# Designing a minibinder for BarA

The target is the hybrid sensory histidine kinase BarA.

Target sequence: MSVMLVEDNPEDVFFTKRVLKQSGIEQITVVGDGQAALVTLEEMAADGRLPNLVLLDINLPVMGGIALLKRLKKNPRLSGIPVVMLTGSNVDCDIQTSYDLGASSYLVKPISKEALQLVLASVFP

Starting binder sequence: QRRLIRRIIRTAIEQIKNMLFFYIREQKREKGNKEKKRKLAEQTIELIREIIEDAIEEIREVLSQ

Backbone model:
Amino acid sequence: MSVMLVEDNPEDVFFTKRVLKQSGIEQITVVGDGQAALVTLEEMAADGRLPNLVLLDINLPVMGGIALLKRLKKNPRLSGIPVVMLTGSNVDCDIQTSYDLGASSYLVKPISKEALQLVLASVFP
Amino acid sequence: QRRLIRRIIRTAIEQIKNMLFFYIREQKREKGNKEKKRKLAEQTIELIREIIEDAIEEIREVLSQ
């Protein structure tokens, strides 16, 4: 299983990668900005190497996480990739907005192995 | 020592809280599929039990030092 992590905060990148690896996910592509994520995903699509999942921080600088989600879901080459939002709170109003825009699920930072397990079971039944 | 135990407990409570909120939201989103709802409930309970067991083990390790 391959995952793209779109996250600009180095502490959050470090912690999230650790949980992913603890869960047996070793193929991790980290991108710190929304435009770079789009470029990288389009290159991966051209090479037939799309990730199985995108973890997308709602609070990205410049291009916010909701804006990136919209762009991913409007692009027919990328819209099939499940997107799980990363949020700072389980009561964030953007959670519902994310679902309305086609997000598959969400996780609250700092993520746990158990929460990741539950979300992956929901997204990949 | 007391601070470490308090942090272990607080972390476990926060993890359980986040899982319960996720469960409630997913139950509302699952329309008409009783098997999927039951499976989600069972998975959520099992993972909460694991969180509690792990927290207890961490506390036992602290107390054994």
């Amino acid at each position: 299983m391959s995952v793209m992590l779109v996250e600009d905060n180095p502490e959050d990148v470090f912690f999230t990668k650790r949980v992913l690896k603890q869960s047996g996910i070793e193929q991790i592509t980290v991108v710190g900005d929304g435009q770079a994520a789009l470029v990288t995903l389009e290159e991966m699509a051209a090479d037939g190497r799309l990730p199985n999942l995108v973890l997308l921080d709602i609070n990205l600088p410049v291009m916010g996480g909701i804006a990136l989600l919209k762009r991913l879901k409007k692009n027919p080459r990328l819209s099939g990739i499940p997107v799980v939002m990363l949020t700072g709170s389980n009561v964030d109003c953007d959670i519902q907005t994310s679902y309305d825009l086609g997000a598959s699920s969400y996780l609250v930072k700092p993520i746990s192995k158990e929460a990741l397990q539950l979300v992956l079971a929901s997204v990949f039944p | 020592q007391r601070r470490l135990i308090r942090r272990i407990i607080r972390t476990a409570i926060e993890q359980i809280k986040n899982m319960l909120f996720f469960y409630i939201r997913e139950q509302k989103r699952e329309k008409g599929n009783k098997e999927k709802k039951r499976k989600l409930a069972e998975q959520t309970i099992e993972l909460i039990r694991e969180i509690i067991e792990d927290a207890i083990e961490e506390i036992r390790e602290v107390l054994s030092q």

All structures and binding effects here are computed, so however plausible they seem, they are predictions and not measurements.

## Round 1

The starting binder is the first baseline, the design to beat. On its first helix, Q15 packs against target S112 and R29 against target Y99. What do the mutations Q15→S and R29→F do together?

Prediction: The pair is predicted to destabilize the complex greatly, so the baseline stays. No reliable binding pose emerges. Serine may be too short or phenylalanine too rigid, but their effects cannot be separated.

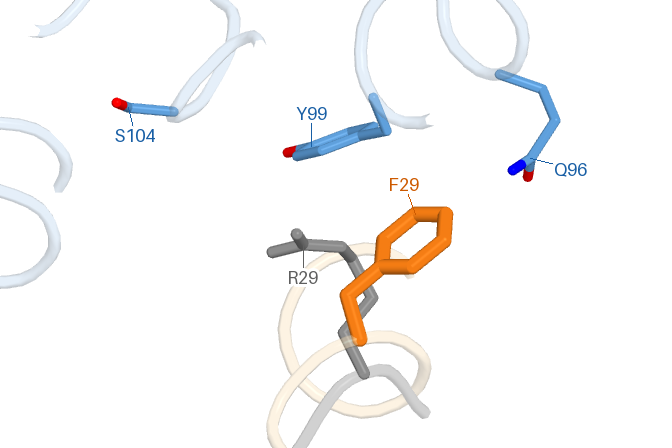
R29→F near target Q96, Y99 and S104, with the old side chain in gray, the new one in orange and target residues in blue. The close-ups each come from a single predicted structure, whose polar contacts are dashed; a bond that most other predictions lack is treated as absent in the text.

## Round 2

Binder R25 hydrogen-bonds to the target's N90 backbone and Y106, and packs against I95, Y99 and Y106. On the second helix, E50 sits near the similarly charged target E114. How does R25→F with E50→S fare?

Prediction: These mutations are predicted to destabilize the complex and are dropped. The pose is uncertain. A phenylalanine side chain cannot supply arginine's hydrogen bonds, a possible cost, though E50 changes too.

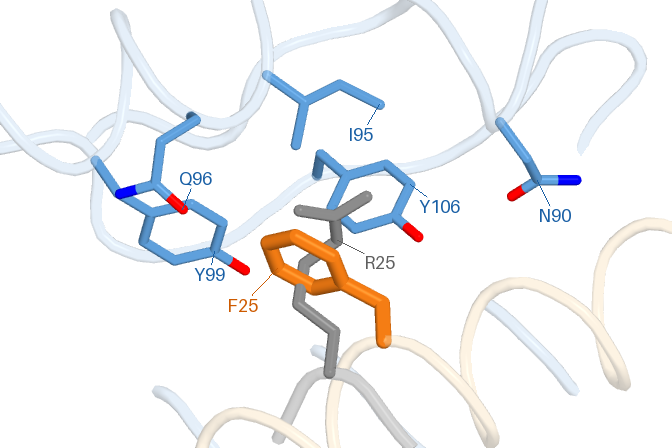
R25→F beside target N90, I95, Y99 and Y106.

## Round 3

Q43, on the binder's second helix, only grazes target L118 and A121. What follows from Q43→L?

Prediction: Leucine is predicted to stabilize the complex greatly, and this becomes the baseline. L43 packs against target L118. Replacing a polar amide with a compact hydrocarbon probably covers this hydrophobic spot better.

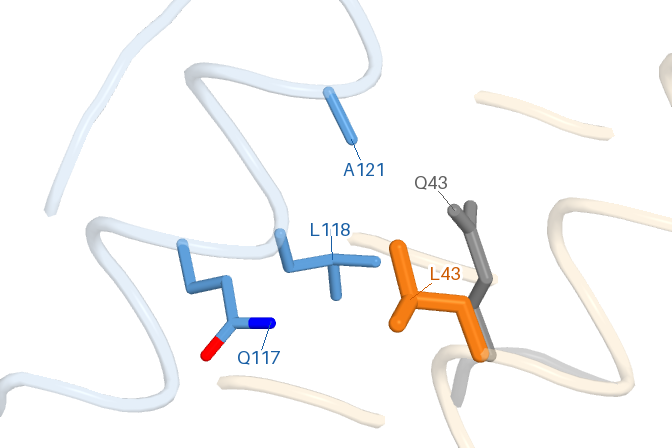
Q43→L beside target Q117, L118 and A121.

## Round 4

F22, on the binder's first helix, lies against target Y106, L118 and V119. What is the effect of F22→L?

Prediction: The mutation is predicted to destabilize the complex severely, and F22 stays. The binder has no dependable pose. Leucine is hydrophobic too, so the size and flat shape of the ring probably matter.

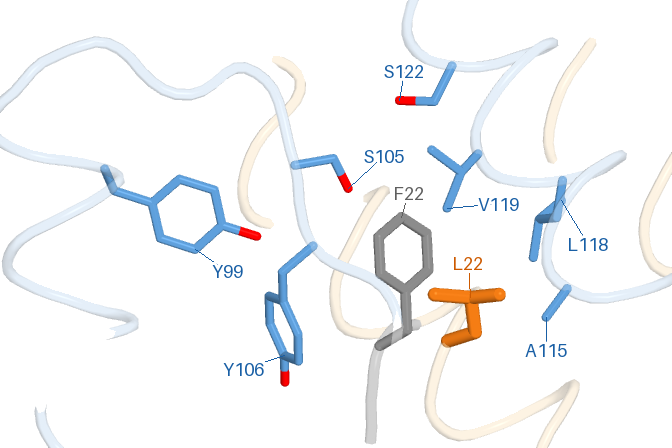
F22→L among target Y106, L118, V119 and their neighbors.

## Round 5

Binder R25 bonds to target N90 and Y106, while I51, on the second helix, packs against target E114. What happens with R25→Q and I51→K?

Prediction: Together they are predicted to destabilize the complex greatly, leaving the baseline in place. K51 keeps the packing and forms a salt bridge with E114, and binder F22 reaches target S122, but Q25 makes no lasting contact. Losing arginine's network may outweigh these gains, although burying part of a lysine could also cost something.

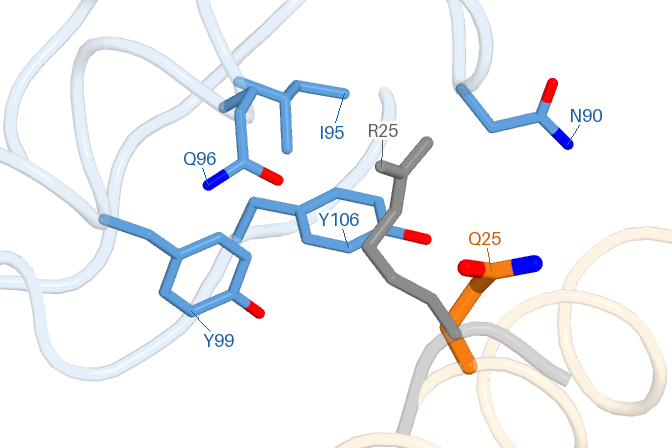
R25→Q near target N90, I95, Y99 and Y106.

## Round 6

F21, on the binder's first helix, rests against target N90. How does the complex respond to F21→R?

Prediction: Arginine is predicted to destabilize it sharply and is not kept. R21 still packs against N90, and binder F22 adds a contact with target S122. The contacts do not explain the loss.

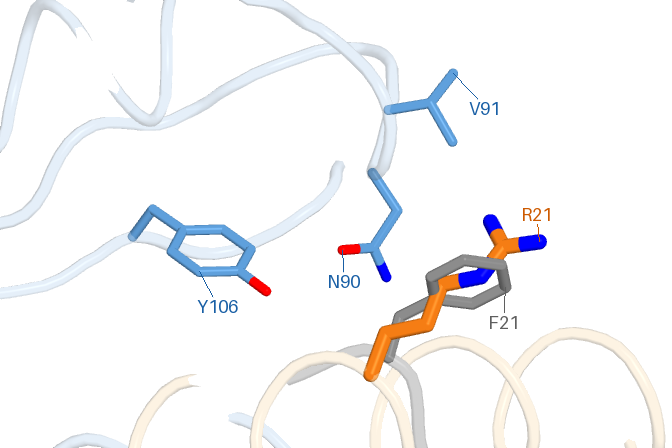
F21→R beside target N90, V91 and Y106.

## Round 7

Binder F22 covers target Y106, L118 and V119, and L47, on the second helix, meets target E114, Q117 and L118. What comes of F22→I with L47→H?

Prediction: This combination is predicted to destabilize the complex greatly and is discarded. No trustworthy pose is found. Isoleucine lacks the ring, as leucine does in round 4, and histidine brings polarity next to L118. Either could contribute.

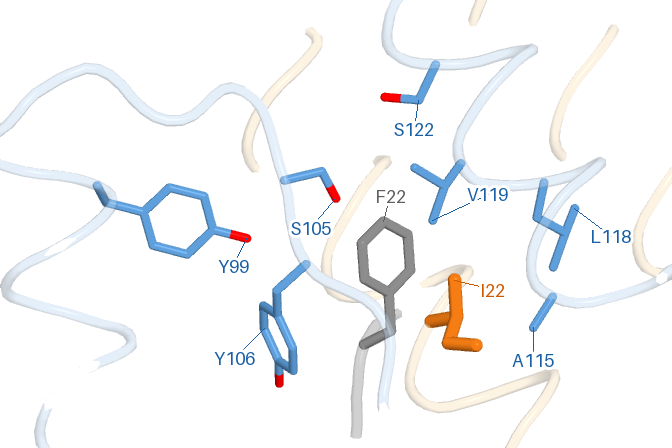
F22→I among target Y106, L118, V119 and their neighbors.

## Round 8

Binder M19, on the first helix, and L47 both pack against target L118. What do M19→R and L47→F do?

Prediction: The baseline holds, as the pair is predicted to destabilize the complex severely. The binding arrangement is uncertain. A charge beside hydrophobic L118 may be unfavorable, and the larger ring may crowd the interface.

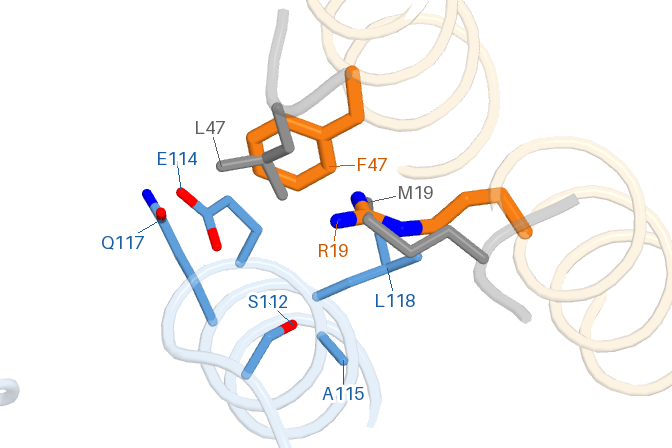
M19→R and L47→F around target E114, A115, Q117 and L118.

## Round 9

N18, on the binder's first helix, hydrogen-bonds to target N90 and packs against V108. What if N18→Q accompanies L47→F, at the position facing target E114, Q117 and L118?

Prediction: These mutations are predicted to destabilize the complex greatly, and neither is kept. Again there is no reliable pose. Glutamine's extra carbon may misplace the amide. L47→F is shared with round 8, which makes it suspect, but it is not tested alone.

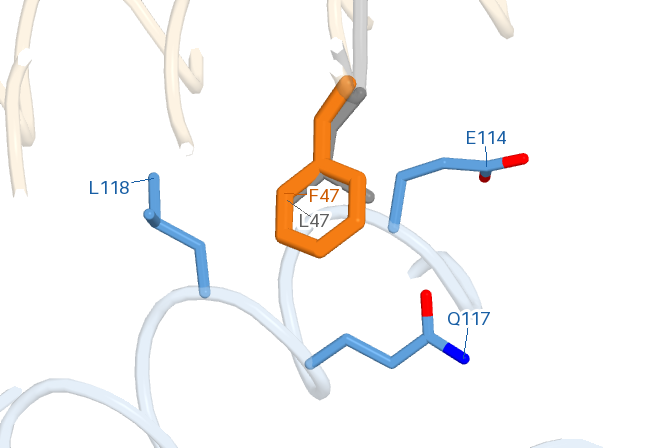
L47→F beside target E114, Q117 and L118.

## Round 10

Binder F21 touches target N90, and R29 lies against target Y99. How does F21→I with R29→K compare?

Prediction: The pair is predicted to destabilize the complex by a wide margin and is set aside. I21 keeps the N90 contact, while K29 only brushes target Y99 and S104. Lysine preserves the charge but lacks arginine's flat end, which may suit a tyrosine ring. Given round 6, losing F21 may matter too.

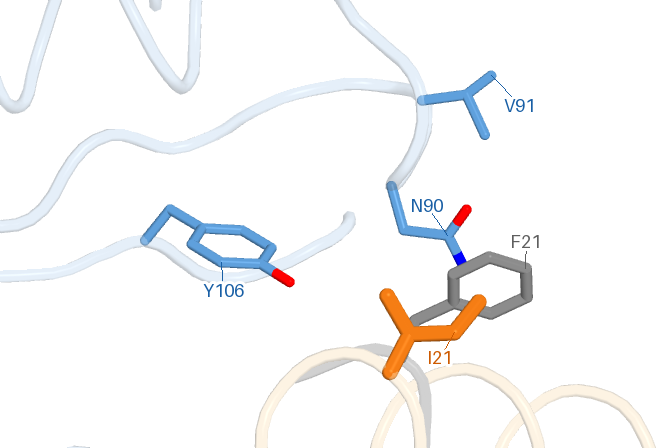
F21→I beside target N90, V91 and Y106.

## Round 11

Binder L43 packs against target L118. Farther along the second helix, D54 forms a salt bridge with target K113 but also sits near the negative E114. What results from L43→M and D54→L?

Prediction: The two are predicted to destabilize the complex greatly, so the baseline remains. M43 spreads across target Q117, L118 and A121, while L54 loses the salt bridge and hardly reaches E114. The missing charge pair or methionine's flexibility could be responsible.

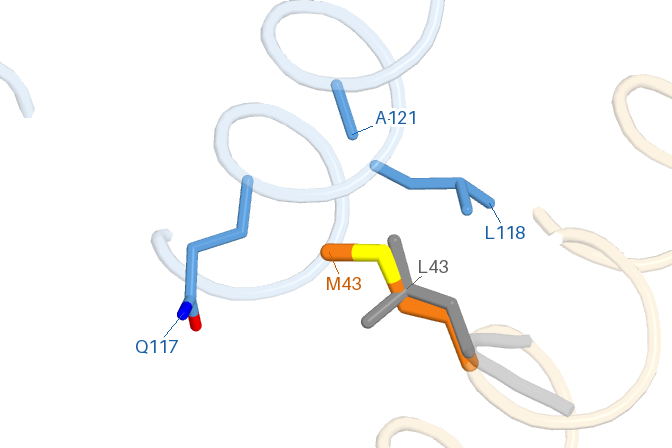
L43→M beside target Q117, L118 and A121.

## Round 12

Binder F22 packs against target Y106, L118 and V119, and L43 also leans on L118. What is expected from F22→P with L43→E?

Prediction: This variant is predicted to destabilize the complex severely and is dropped. It has no dependable pose. Proline removes the aromatic ring and tends to disrupt helices, while glutamate puts a charge against a hydrophobic surface, so both are plausible causes.

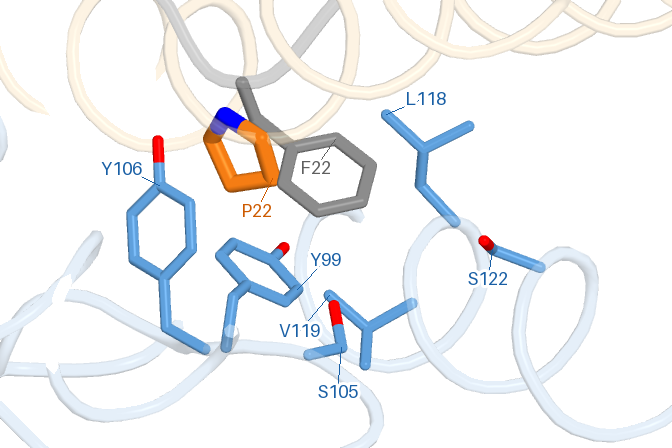
F22→P near target Y106, L118 and V119, with the variant laid onto the earlier design's pose.

## Round 13

Binder L43 sits against target L118. What does L43→F do on its own?

Prediction: Phenylalanine is predicted to destabilize the complex, and leucine stays. F43 contacts target Q117, L118 and A121, but binder L40 loses its packing on L118. The bulkier ring seems to gain its reach at a neighbor's expense.

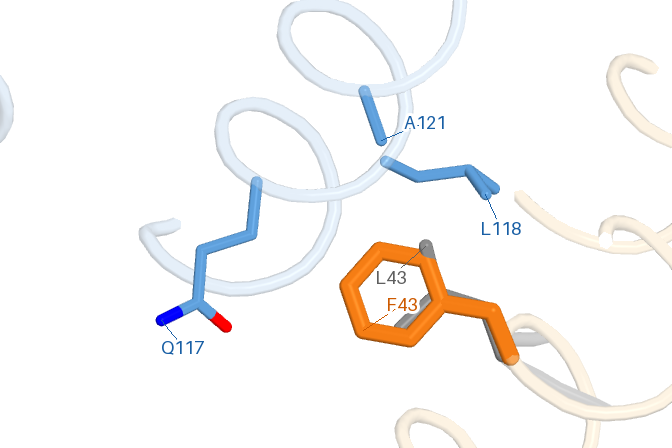
L43→F beside target Q117, L118 and A121.

## Round 14

Binder Q15 packs against target S112, and M19 against target L118. How do Q15→N and M19→L fare?

Prediction: The pair is predicted to stabilize the complex, and both mutations enter the baseline. N15 only skims S112, but L19 packs against target E114, A115 and L118, and binder F22 gains target S122. Leucine may fit this helical surface more snugly, though neither mutation is isolated.

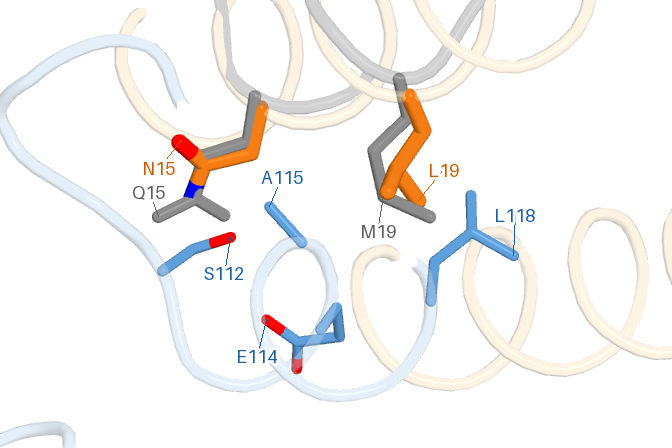
Q15→N and M19→L beside target S112, E114, A115 and L118.

## Round 15

Binder E50 lies close to target E114, and both are negative. What does E50→S do alone?

Prediction: It is predicted to leave the complex about as stable as before, so E50 is retained. S50 makes little contact with E114, and the repulsion it removes is apparently minor. This points to R25→F as the likelier cause in round 2, although the baseline has since changed.

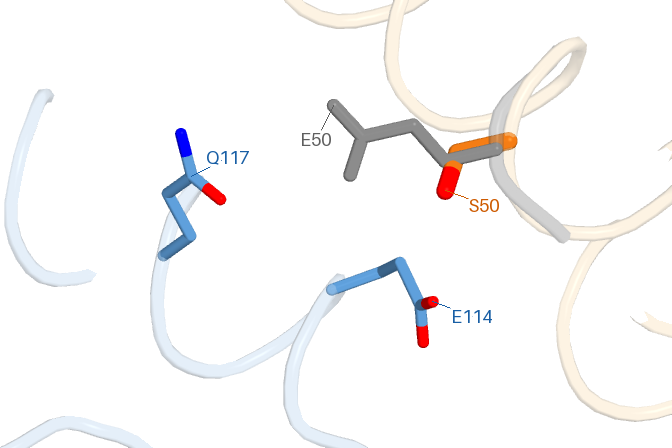
E50→S near target E114 and Q117.

## Round 16

E26, on the binder's first helix, hydrogen-bonds to target Y99 and S122, and I51 packs against target E114. What follows from E26→Y with I51→V?

Prediction: Together they are predicted to stabilize the complex, giving a new baseline. Y26 packs against S122 without the old hydrogen bonds, and V51 still meets E114. Binder R25 gains a hydrogen bond to target Y106, and binder K36 reaches S122. Binder L40 shifts from target L118 to A121, while L47 lets go of target Q117. The interface may settle better overall, but neither mutation can take the credit alone.

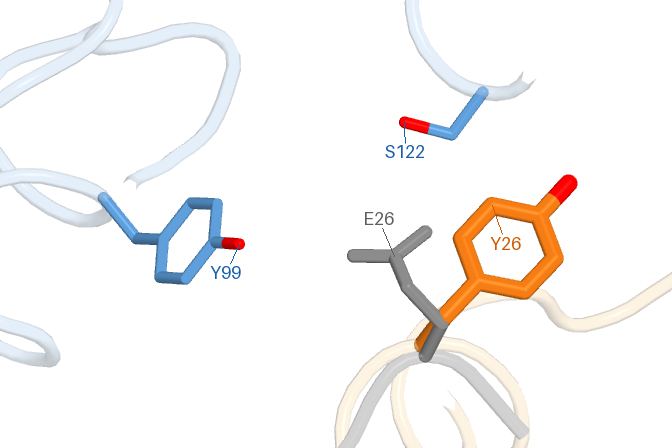
E26→Y beside target Y99 and S122.

## Round 17

Binder R25 bonds to the target's N90 backbone and Y106 and packs against I95. L40, on the second helix, covers target A121 and S122. What do R25→N and L40→V do?

Prediction: These mutations are predicted to destabilize the complex and are not carried forward. N25 only grazes Y106, and V40 just reaches target L118. Both side chains are probably too short to maintain the earlier contacts.

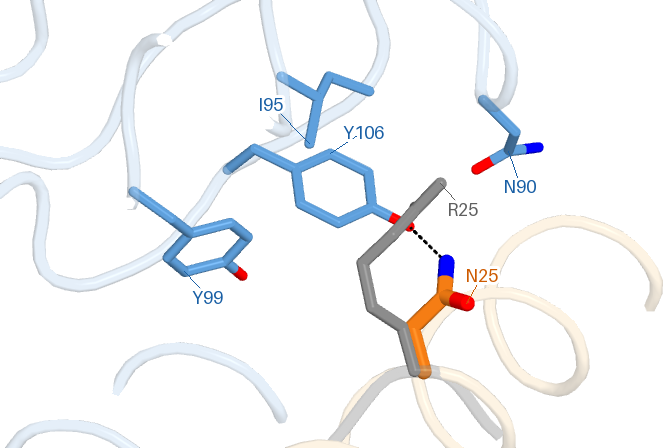
R25→N near target N90, I95, Y99 and Y106.

## Round 18

Binder E50 still faces the negative target E114. What is the effect of E50→D?

Prediction: The predicted stability of the complex is essentially unchanged, and the baseline stays. D50 keeps the charge on a shorter side chain that scarcely touches E114. As with serine, this suggests that the position contributes little.

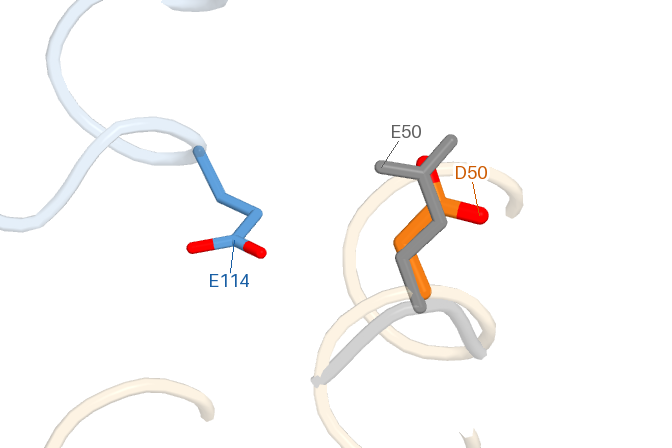
E50→D near target E114.

## Round 19

Binder L40 packs against target A121 and S122, and L43 against target L118. How does L40→K with L43→V fare?

Prediction: The pair is predicted to destabilize the complex greatly and is discarded. No reliable pose emerges. Lysine adds charge to a largely nonpolar patch, while valine is shorter than leucine and less suited to a helix. Either may be costly.

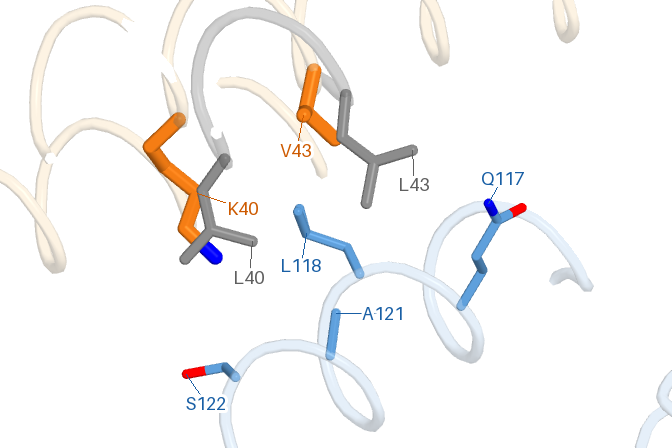
L40→K and L43→V beside target Q117, L118, A121 and S122.

## The best design

The baseline from round 16 is the best overall, carrying Q15→N, M19→L, E26→Y, Q43→L and I51→V. It has a confidently modelled interface and is predicted to form a far more stable complex than the starting binder.

Final binder sequence: QRRLIRRIIRTAIENIKNLLFFYIRYQKREKGNKEKKRKLAELTIELIREVIEDAIEEIREVLSQ

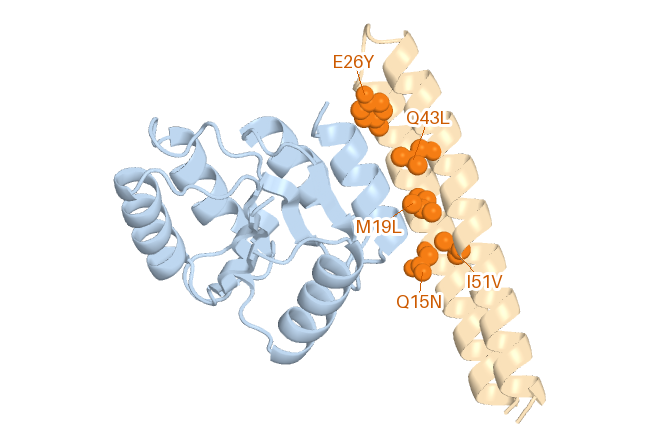
The final complex, with the target in pale blue, the binder in pale orange and side chains that differ from the start as orange spheres.

## What the predictions favor

The predictions favor hydrophobic packing around target L118. The clearest preferences are phenylalanine at binder position 22, spanning target Y106, L118 and V119, and leucine at 43, which does better than glutamine or phenylalanine. Leucines at binder positions 19, 40 and 47 extend this surface, though they are only tested in paired mutations.

Beside that patch, the favored binder keeps a long hydrogen-bond donor, R25, reaching the target's N90 backbone and Y106. It also keeps N18 and F21 against target N90, R29 against target Y99 and D54 paired with target K113. Of these, only F21 is tested alone. Y26 and V51 are favored as a pair, while position 50 tolerates glutamate, aspartate or serine.

The predictions argue against losing the ring at binder position 21 or 22, shortening R25, or crowding target L118 with larger or charged side chains. Extra contacts, even a new salt bridge, do not guarantee a gain in predicted stability.